Our target was an AsnC/Lrp ligand binding domain-containing transcription regulator from Chloroflexota.

The target sequence: MTKKAFVLINTAEGKAREVSDSIKQRNGVVSAHTVTGPYDVIAVVEAEDFTEMGNIVTAKIAHISGVDRWTVCAEHH

The starting nanobody, numbered sequentially along its chain: EVQLVESGGGLVQTGDSLRLSCAASGSVLGNYVMAWFRQAPGKQRELVARVFPDGSTNYADFAKVRFTISRDTAKQTVYLQMSSLRPEDTAVYYCAVSGIFDEYWGQGTQVTVSS

Predicted starting complex, target first:
């Protein structure tokens, strides 16, 4: 059973679209969206377990130039 | 529980160098990302540099040339070597460690660069 999370991202000044476009290309990312409010990009991520989720967030998304911080909100049922 | 203690801040002149240190107490797992952030008065906290568990690094554009992040895994310590300091580098510098769902911050160390 796959797990879904919403990754709330703050980017460096002026980098939201660039970051969103880069995030969309990573395996495990279902979608990425530039948004208004306290965050700059929200990504939807799916993984088999929390180990894979961590790999997507800390190894793939966080390496993208312009990603400053992330907050991971796992889908709750 | 993880506690982070920054040190090495101070008042310096334009062109000087400074080395910031951040020591983690408690158990920091090898899969945590370690980073330096800074916050100038009236501005949002911004990433300076980070080092990943595999040793790779990532820098903000303003930091790429003048700053170097490194770590001593055995001592659970991360460093920020700052060179060619400018007045615009004046800020409180914060150490952070981040996992998937958790994040720990130090108290910050003031760096002030005078003309």
């Amino acid at each position: 059973m796959t797990k879904k999370a919403f990754v709330l991202i703050n980017t460096a000044e002026g980098k939201a679209r660039e970051v969103s476009d880069s995030i969309k290309q990573r395996n495990g990312v279902v979608s990425a969206h530039t948004v208004t409010g306290p965050y700059d990009v929200i990504a939807v991520v799916e993984a088999e377990d929390f180990t894979e989720m961590g790999n997507i967030v800390t190894a793939k998304i966080a390496h993208i130039s312009g990603v400053d911080r992330w907050t991971v909100c796992a889908e709750h049922h | 529980e993880v506690q982070l203690v920054e040190s090495g801040g101070g008042l310096v002149q334009t062109g000087d160098s400074l080395r910031l240190s951040c020591a983690a107490s408690g158990s920091v797992l090898g899969n945590y990302v370690m980073a330096w952030f800074r916050q100038a008065p009236g501005k949002q906290r911004e990433l300076v540099a980070r080092v990943f568990p595999d040793g790779s690094t990532n820098y903000a554009d303003f930091a790429k040339v003048r700053f170097t992040i490194s770590r001593d895994t055995a001592k659970q310590t991360v460093y920020l070597q700052m060179s060619s300091l400018r007045p615009e580098d004046t800020a409180v510098y914060y150490c952070a460690v981040s996992g998937i769902f958790d994040e720990y911050w130090g108290q910050g160390t003031q760096v002030t660069v005078s003309s």

Every structure and effect described here came from computer prediction, not measurement.

The first step made two substitutions in the nanobody, S56V and F101M. S56, in CDR2, had hydrogen-bonded to target H63, while F101, in CDR3, had rested against target F50 and V72. In silico, affinity fell far below that of the starting design, which remained our reference, the best design so far. Valine, with no hydroxyl to offer, only grazed H63, and methionine kept V72 but lost F50. Binder V33 also left target T58, and binder G99 lost its backbone hydrogen bond to target W70, so the damage seemed to spread.

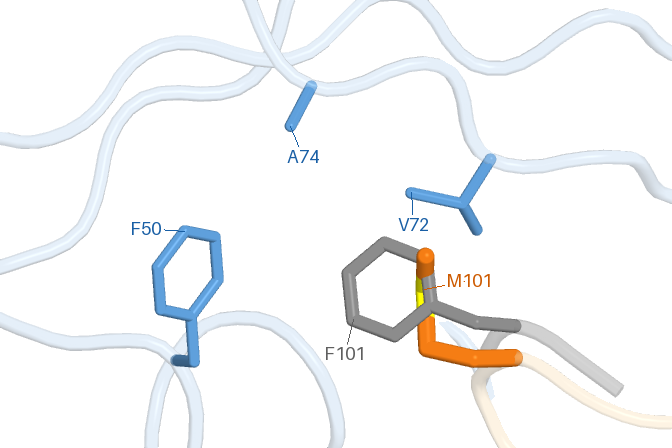
F101M beside target F50, V72 and A74, with the old side chain gray, the new one orange and the target's residues blue. Dashes in these pictures mark polar contacts in a single prediction; the text goes by what most predictions agree on, which may be fewer bonds.

Next came S98T and F101I, both in CDR3. The serine had lain against target W70, and the phenylalanine against F50 and V72. This variant was predicted to be a severely compromised binder. It had no reliable placement on the target, so we had no new contacts to read. Both newcomers branch close to the backbone, which may have crowded the loop.

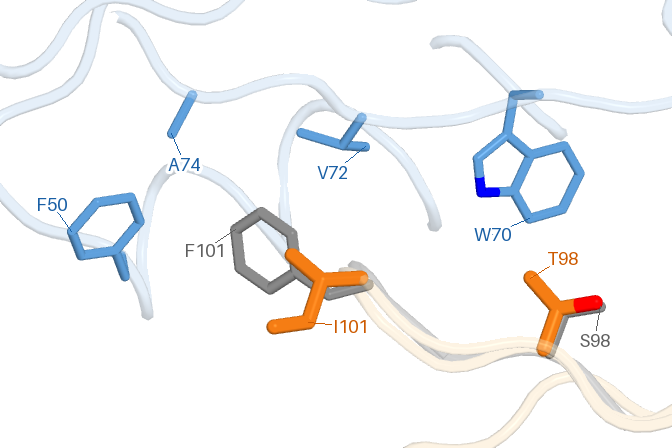
F101I and S98T with target F50, W70, V72 and A74.

Step three paired G99K with I100T. The glycine's backbone had bonded to target W70, and the isoleucine had touched target G54 and V72. After these substitutions, predicted affinity was far lower, and the binding geometry was uncertain. Perhaps lysine's charge or threonine's hydroxyl sat poorly on this largely nonpolar patch.

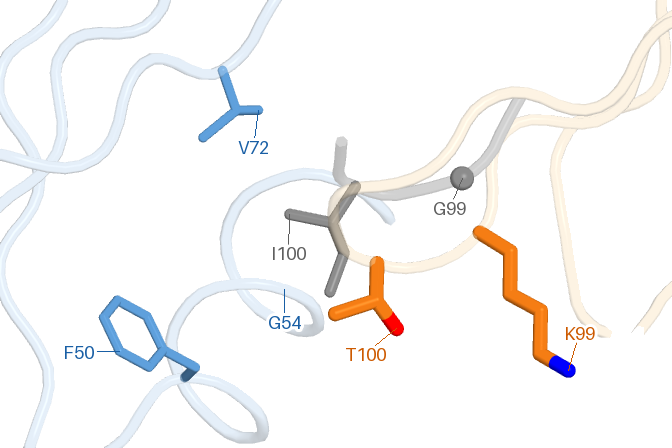
I100T and G99K with target F50, G54 and V72.

In step four, I100F replaced the side chain facing target G54 and V72, and E103Y replaced a CDR3 glutamate that formed a salt bridge with target R69. The pair was computed to be highly unfavorable for binding, and no dependable complex emerged. Tyrosine cannot supply the lost negative charge, and phenylalanine may have been too broad for its site.

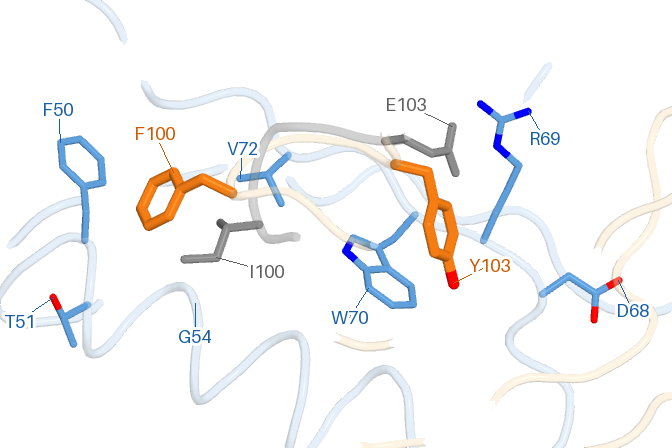
I100F and E103Y with target F50, T51, G54, D68, R69, W70 and V72.

Then came R50W with I100W. The binder's R50, in CDR2, had hydrogen-bonded to the backbone of target V67 and D68 and leaned on W70, while I100 met G54 and V72. What happened to predicted binding was that it dropped steeply, leaving the pose unresolved. A rigid indole would struggle to copy arginine's spread of hydrogen-bond donors, and either tryptophan could have been too bulky.

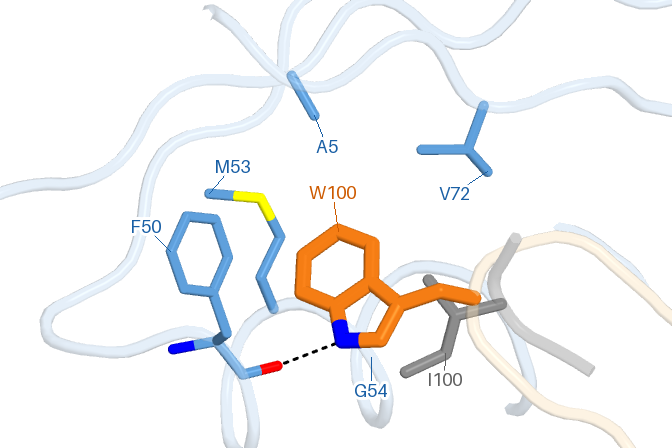
I100W with target A5, F50, M53, G54 and V72.

Step six combined F52L and F101L. The binder's F52, in CDR2, had covered target A62 and H63, and F101 had covered F50 and V72. Against the reference, this variant lost heavily on predicted affinity and found no convincing orientation. Leucine is still hydrophobic, so the flat face of one or both rings probably mattered.

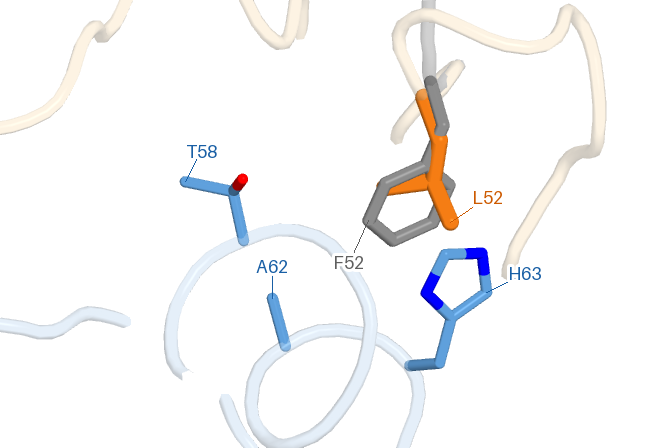
F52L, laid onto the earlier design's pose, with target T58, A62 and H63.

With F52T and E103D, we revisited the ring on target A62 and H63 and the salt bridge to target R69. The computed affinity declined sharply, again without a trustworthy structure. Threonine offers much less surface than phenylalanine, and aspartate keeps the charge but has a shorter reach. Either could explain the loss.

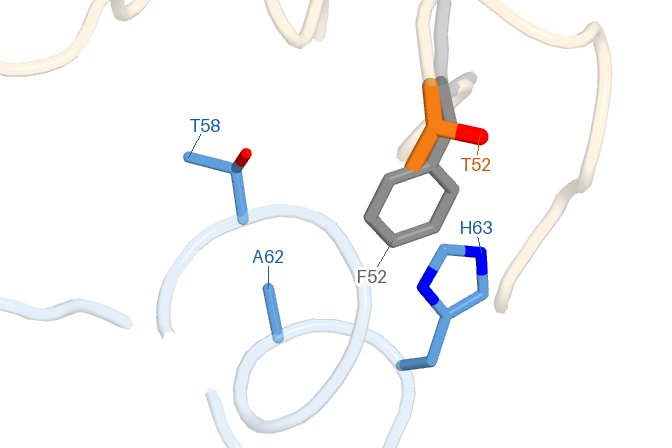
F52T, laid onto the earlier design's pose, with target T58, A62 and H63.

Step eight turned to CDR1, with G30S and V33I. The glycine had made no lasting contact, while the valine had touched target T58 and W70. In the prediction, this variant behaved as an improved binder, and it became the reference. S30 made no lasting contact either, and I33 kept the same partners. Its extra carbon may have filled the space more snugly, although the serine could have helped by restraining the loop.

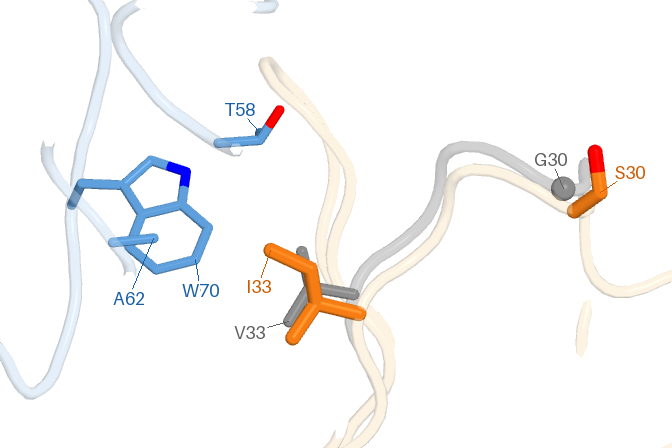
V33I and G30S with target T58, A62 and W70.

On that background came S98A and I100H, where the serine had touched target W70 and the isoleucine G54. After this step, expected affinity was much lower, with no credible pose, and the reference stood. Histidine's polar ring may have suited the site poorly, though alanine also removed a hydroxyl.

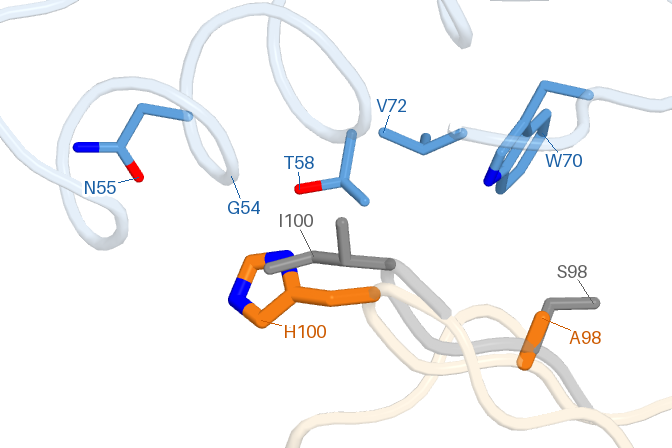
I100H and S98A, laid onto the earlier design's pose, with target G54, N55, T58, W70 and V72.

Step ten made S98M and G99T. Both old residues had engaged target W70, the serine by packing and the glycine through a backbone hydrogen bond. The pair was predicted to be favorable for binding, and both were carried forward. M98 reached target R69 as well as W70, T99 preserved the backbone bond, and binder I100 gained contact with target M53 and V57. In exchange, binder R50 came off W70, and framework W105 came off R69. Methionine's long, flexible chain plausibly fitted along the arginine and tryptophan, while threonine may have steadied the loop.

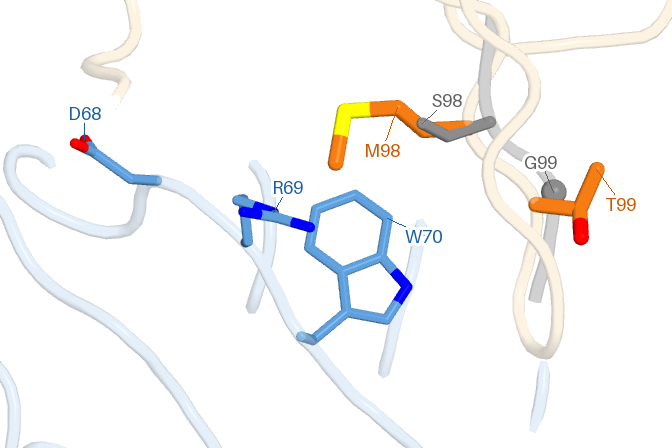
S98M and G99T with target D68, R69 and W70.

Next were N58L and I100V. The asparagine, in CDR2, had hydrogen-bonded to the backbone of target H63, and the isoleucine by now touched target M53, G54, V57 and V72. Predicted binding went up, making this the new reference. L58 traded the hydrogen bond for packing against H63 and S65. V100 kept only G54 of its old partners but gained a backbone hydrogen bond to W70. The smaller side chain may have let CDR3 settle closer to the target's strand, though we could not divide the credit.

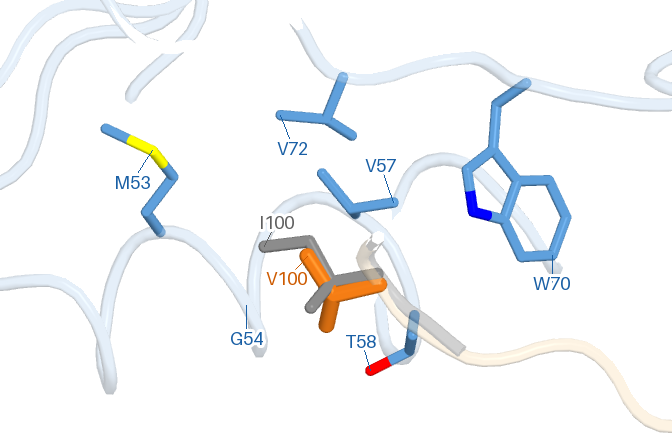
I100V with target M53, G54, V57, T58, W70 and V72.

Step twelve introduced T99Y and E103W, at the residues that made a backbone bond to target W70 and the salt bridge to R69. Against the reference, the variant lost on modelled affinity and was set aside. Y99 held no stable contact, while W103 lay against R69 and W70 and bonded to the W70 backbone. Binder F101 gained a backbone bond with target V72, and binder D102 bonded to and touched target T71. However, binder I33, L58 and M98 lost T58, S65 and R69, respectively. CDR3 seemed to have rearranged, and its new contacts apparently did not repay the lost ones.

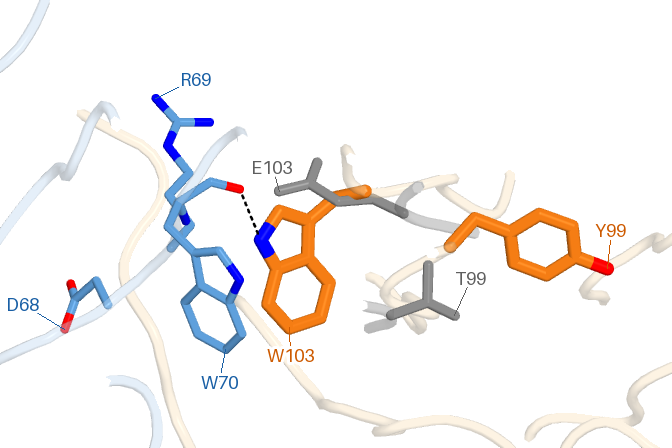
E103W and T99Y with target D68, R69 and W70.

Then came I33R and F52W. The isoleucine had sat against target T58 and W70, and the phenylalanine against A62 and H63. In silico, affinity declined drastically relative to the reference, and the placement became unreliable. Arginine may have pushed a charge into a nonpolar contact, and both larger residues risked crowding the target's helix.

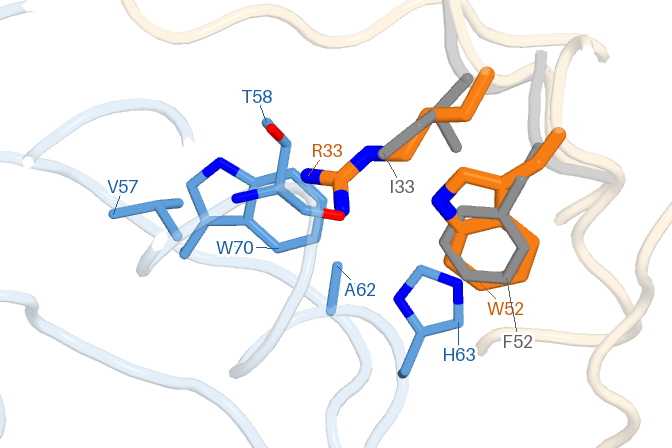
I33R and F52W, laid onto the earlier design's pose, with target V57, T58, A62, H63 and W70.

Step fourteen paired I33Y, facing target T58 and W70, with R50N. In the reference, that arginine bonded to the backbone of target A62, V67 and D68. The variant was modelled as a badly compromised binder with no settled pose. Asparagine can donate hydrogen bonds but was probably too short to span those partners, and tyrosine may have overfilled its site.

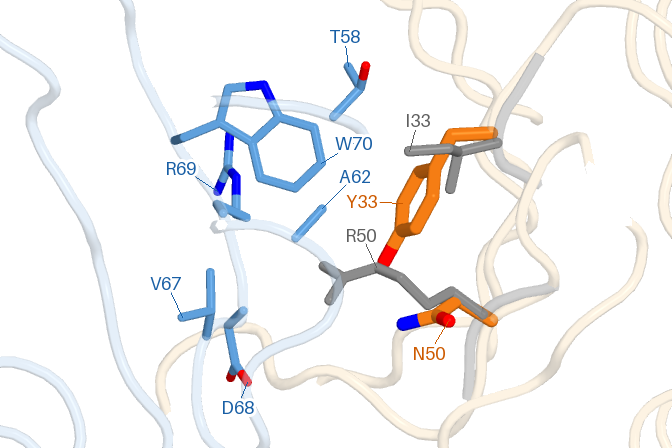
I33Y and R50N, laid onto the earlier design's pose, with target T58, A62, V67, D68, R69 and W70.

R50L and M98G followed, replacing the arginine bonded to the target's backbone and the methionine lying on target R69 and W70. After these substitutions, computed affinity was far lower, and no arrangement could be trusted. Leucine's side chain cannot hydrogen-bond and glycine has none to pack, so both interactions were presumably forfeited.

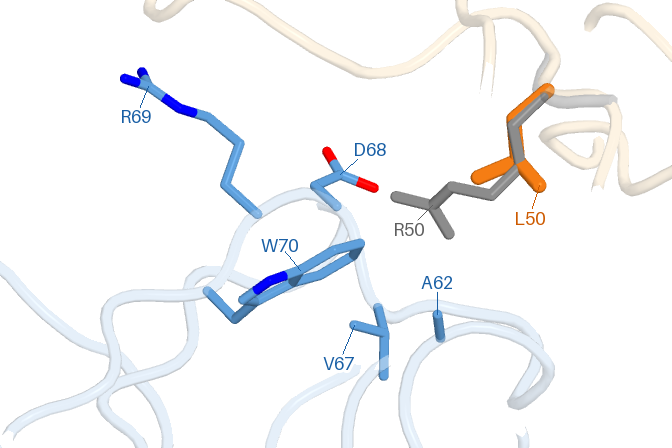
R50L, laid onto the earlier design's pose, with target A62, V67, D68, R69 and W70.

Step sixteen, I33V and L58N, restored two starting residues. The isoleucine had contacted target T58 and W70, and the leucine H63 and S65. The reversal was predicted to be unfavorable for binding. V33 scarcely reached T58, while N58 recovered its bond to the H63 backbone and binder S56 bonded to H63 again. Those hydrogen bonds apparently did not make up for the lost packing. This suggested that at least one of I33 and L58 had contributed to the earlier gains.

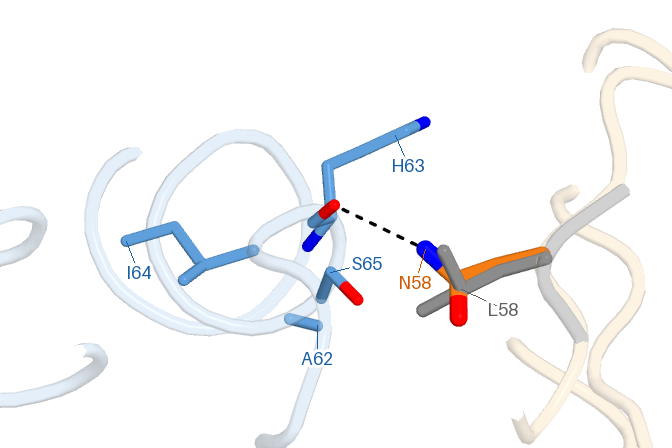
L58N with target A62, H63, I64 and S65.

Step seventeen made R50M and F52Y, at the arginine bonded to target A62, V67 and D68 and the ring against A62 and H63. Predicted binding went down a long way, with no dependable structure. Methionine has much of arginine's length but none of its donors, and tyrosine's hydroxyl may have lacked room. We could not separate the two effects.

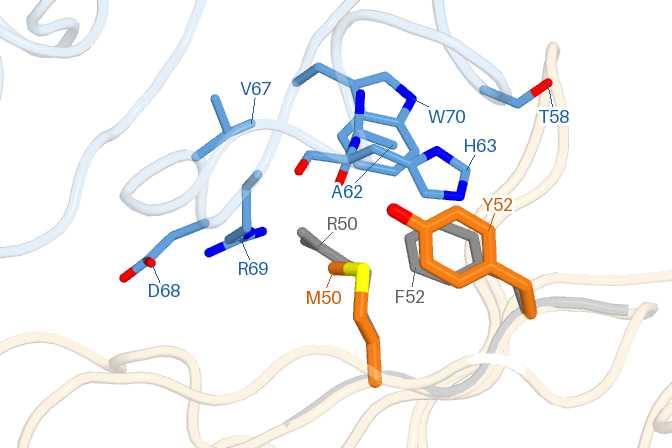
R50M and F52Y, laid onto the earlier design's pose, with target T58, A62, H63, V67, D68, R69 and W70.

The best design overall was therefore the one from step eleven, carrying G30S, V33I, N58L, S98M, G99T and I100V. It was predicted to bind far better than the start, with a confidently modelled interface.

Its sequence: EVQLVESGGGLVQTGDSLRLSCAASGSVLSNYIMAWFRQAPGKQRELVARVFPDGSTLYADFAKVRFTISRDTAKQTVYLQMSSLRPEDTAVYYCAVMTVFDEYWGQGTQVTVSS

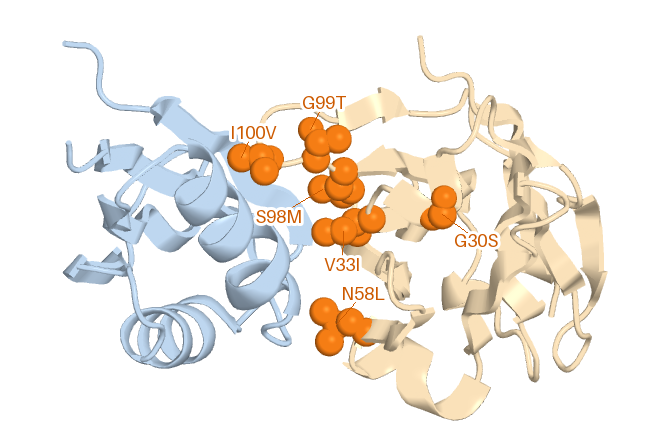
The whole final complex, with the target pale blue, the binder pale orange and the side chains that differ from the start as orange spheres.

So what did this target want? The predictions favored a binder that gripped the strand around target D68, R69 and W70. That meant arginine at binder position 50 for bonds to the backbone, methionine at 98 along R69 and W70, and compact threonine and valine at 99 and 100, whose backbones bonded to W70. Glutamate at 103 paired with target R69. The untested framework residues contributed too, with F37 on target D68 and R69, L47 on D68, and D61 in a salt bridge with K15.

Around that grip, the predictions favored closely fitted hydrophobic side chains: isoleucine at 33 against target T58 and W70, phenylalanine at 52 against A62 and H63, leucine at 58 against H63 and S65, and phenylalanine at 101 against V72.

They disfavored replacing binder R50, F52, F101 or E103, putting large residues at 33 or 99, and putting aromatic or polar ones at 100. Because substitutions always came in pairs, each of those warnings rested on the company a residue kept, and none was established for one position alone.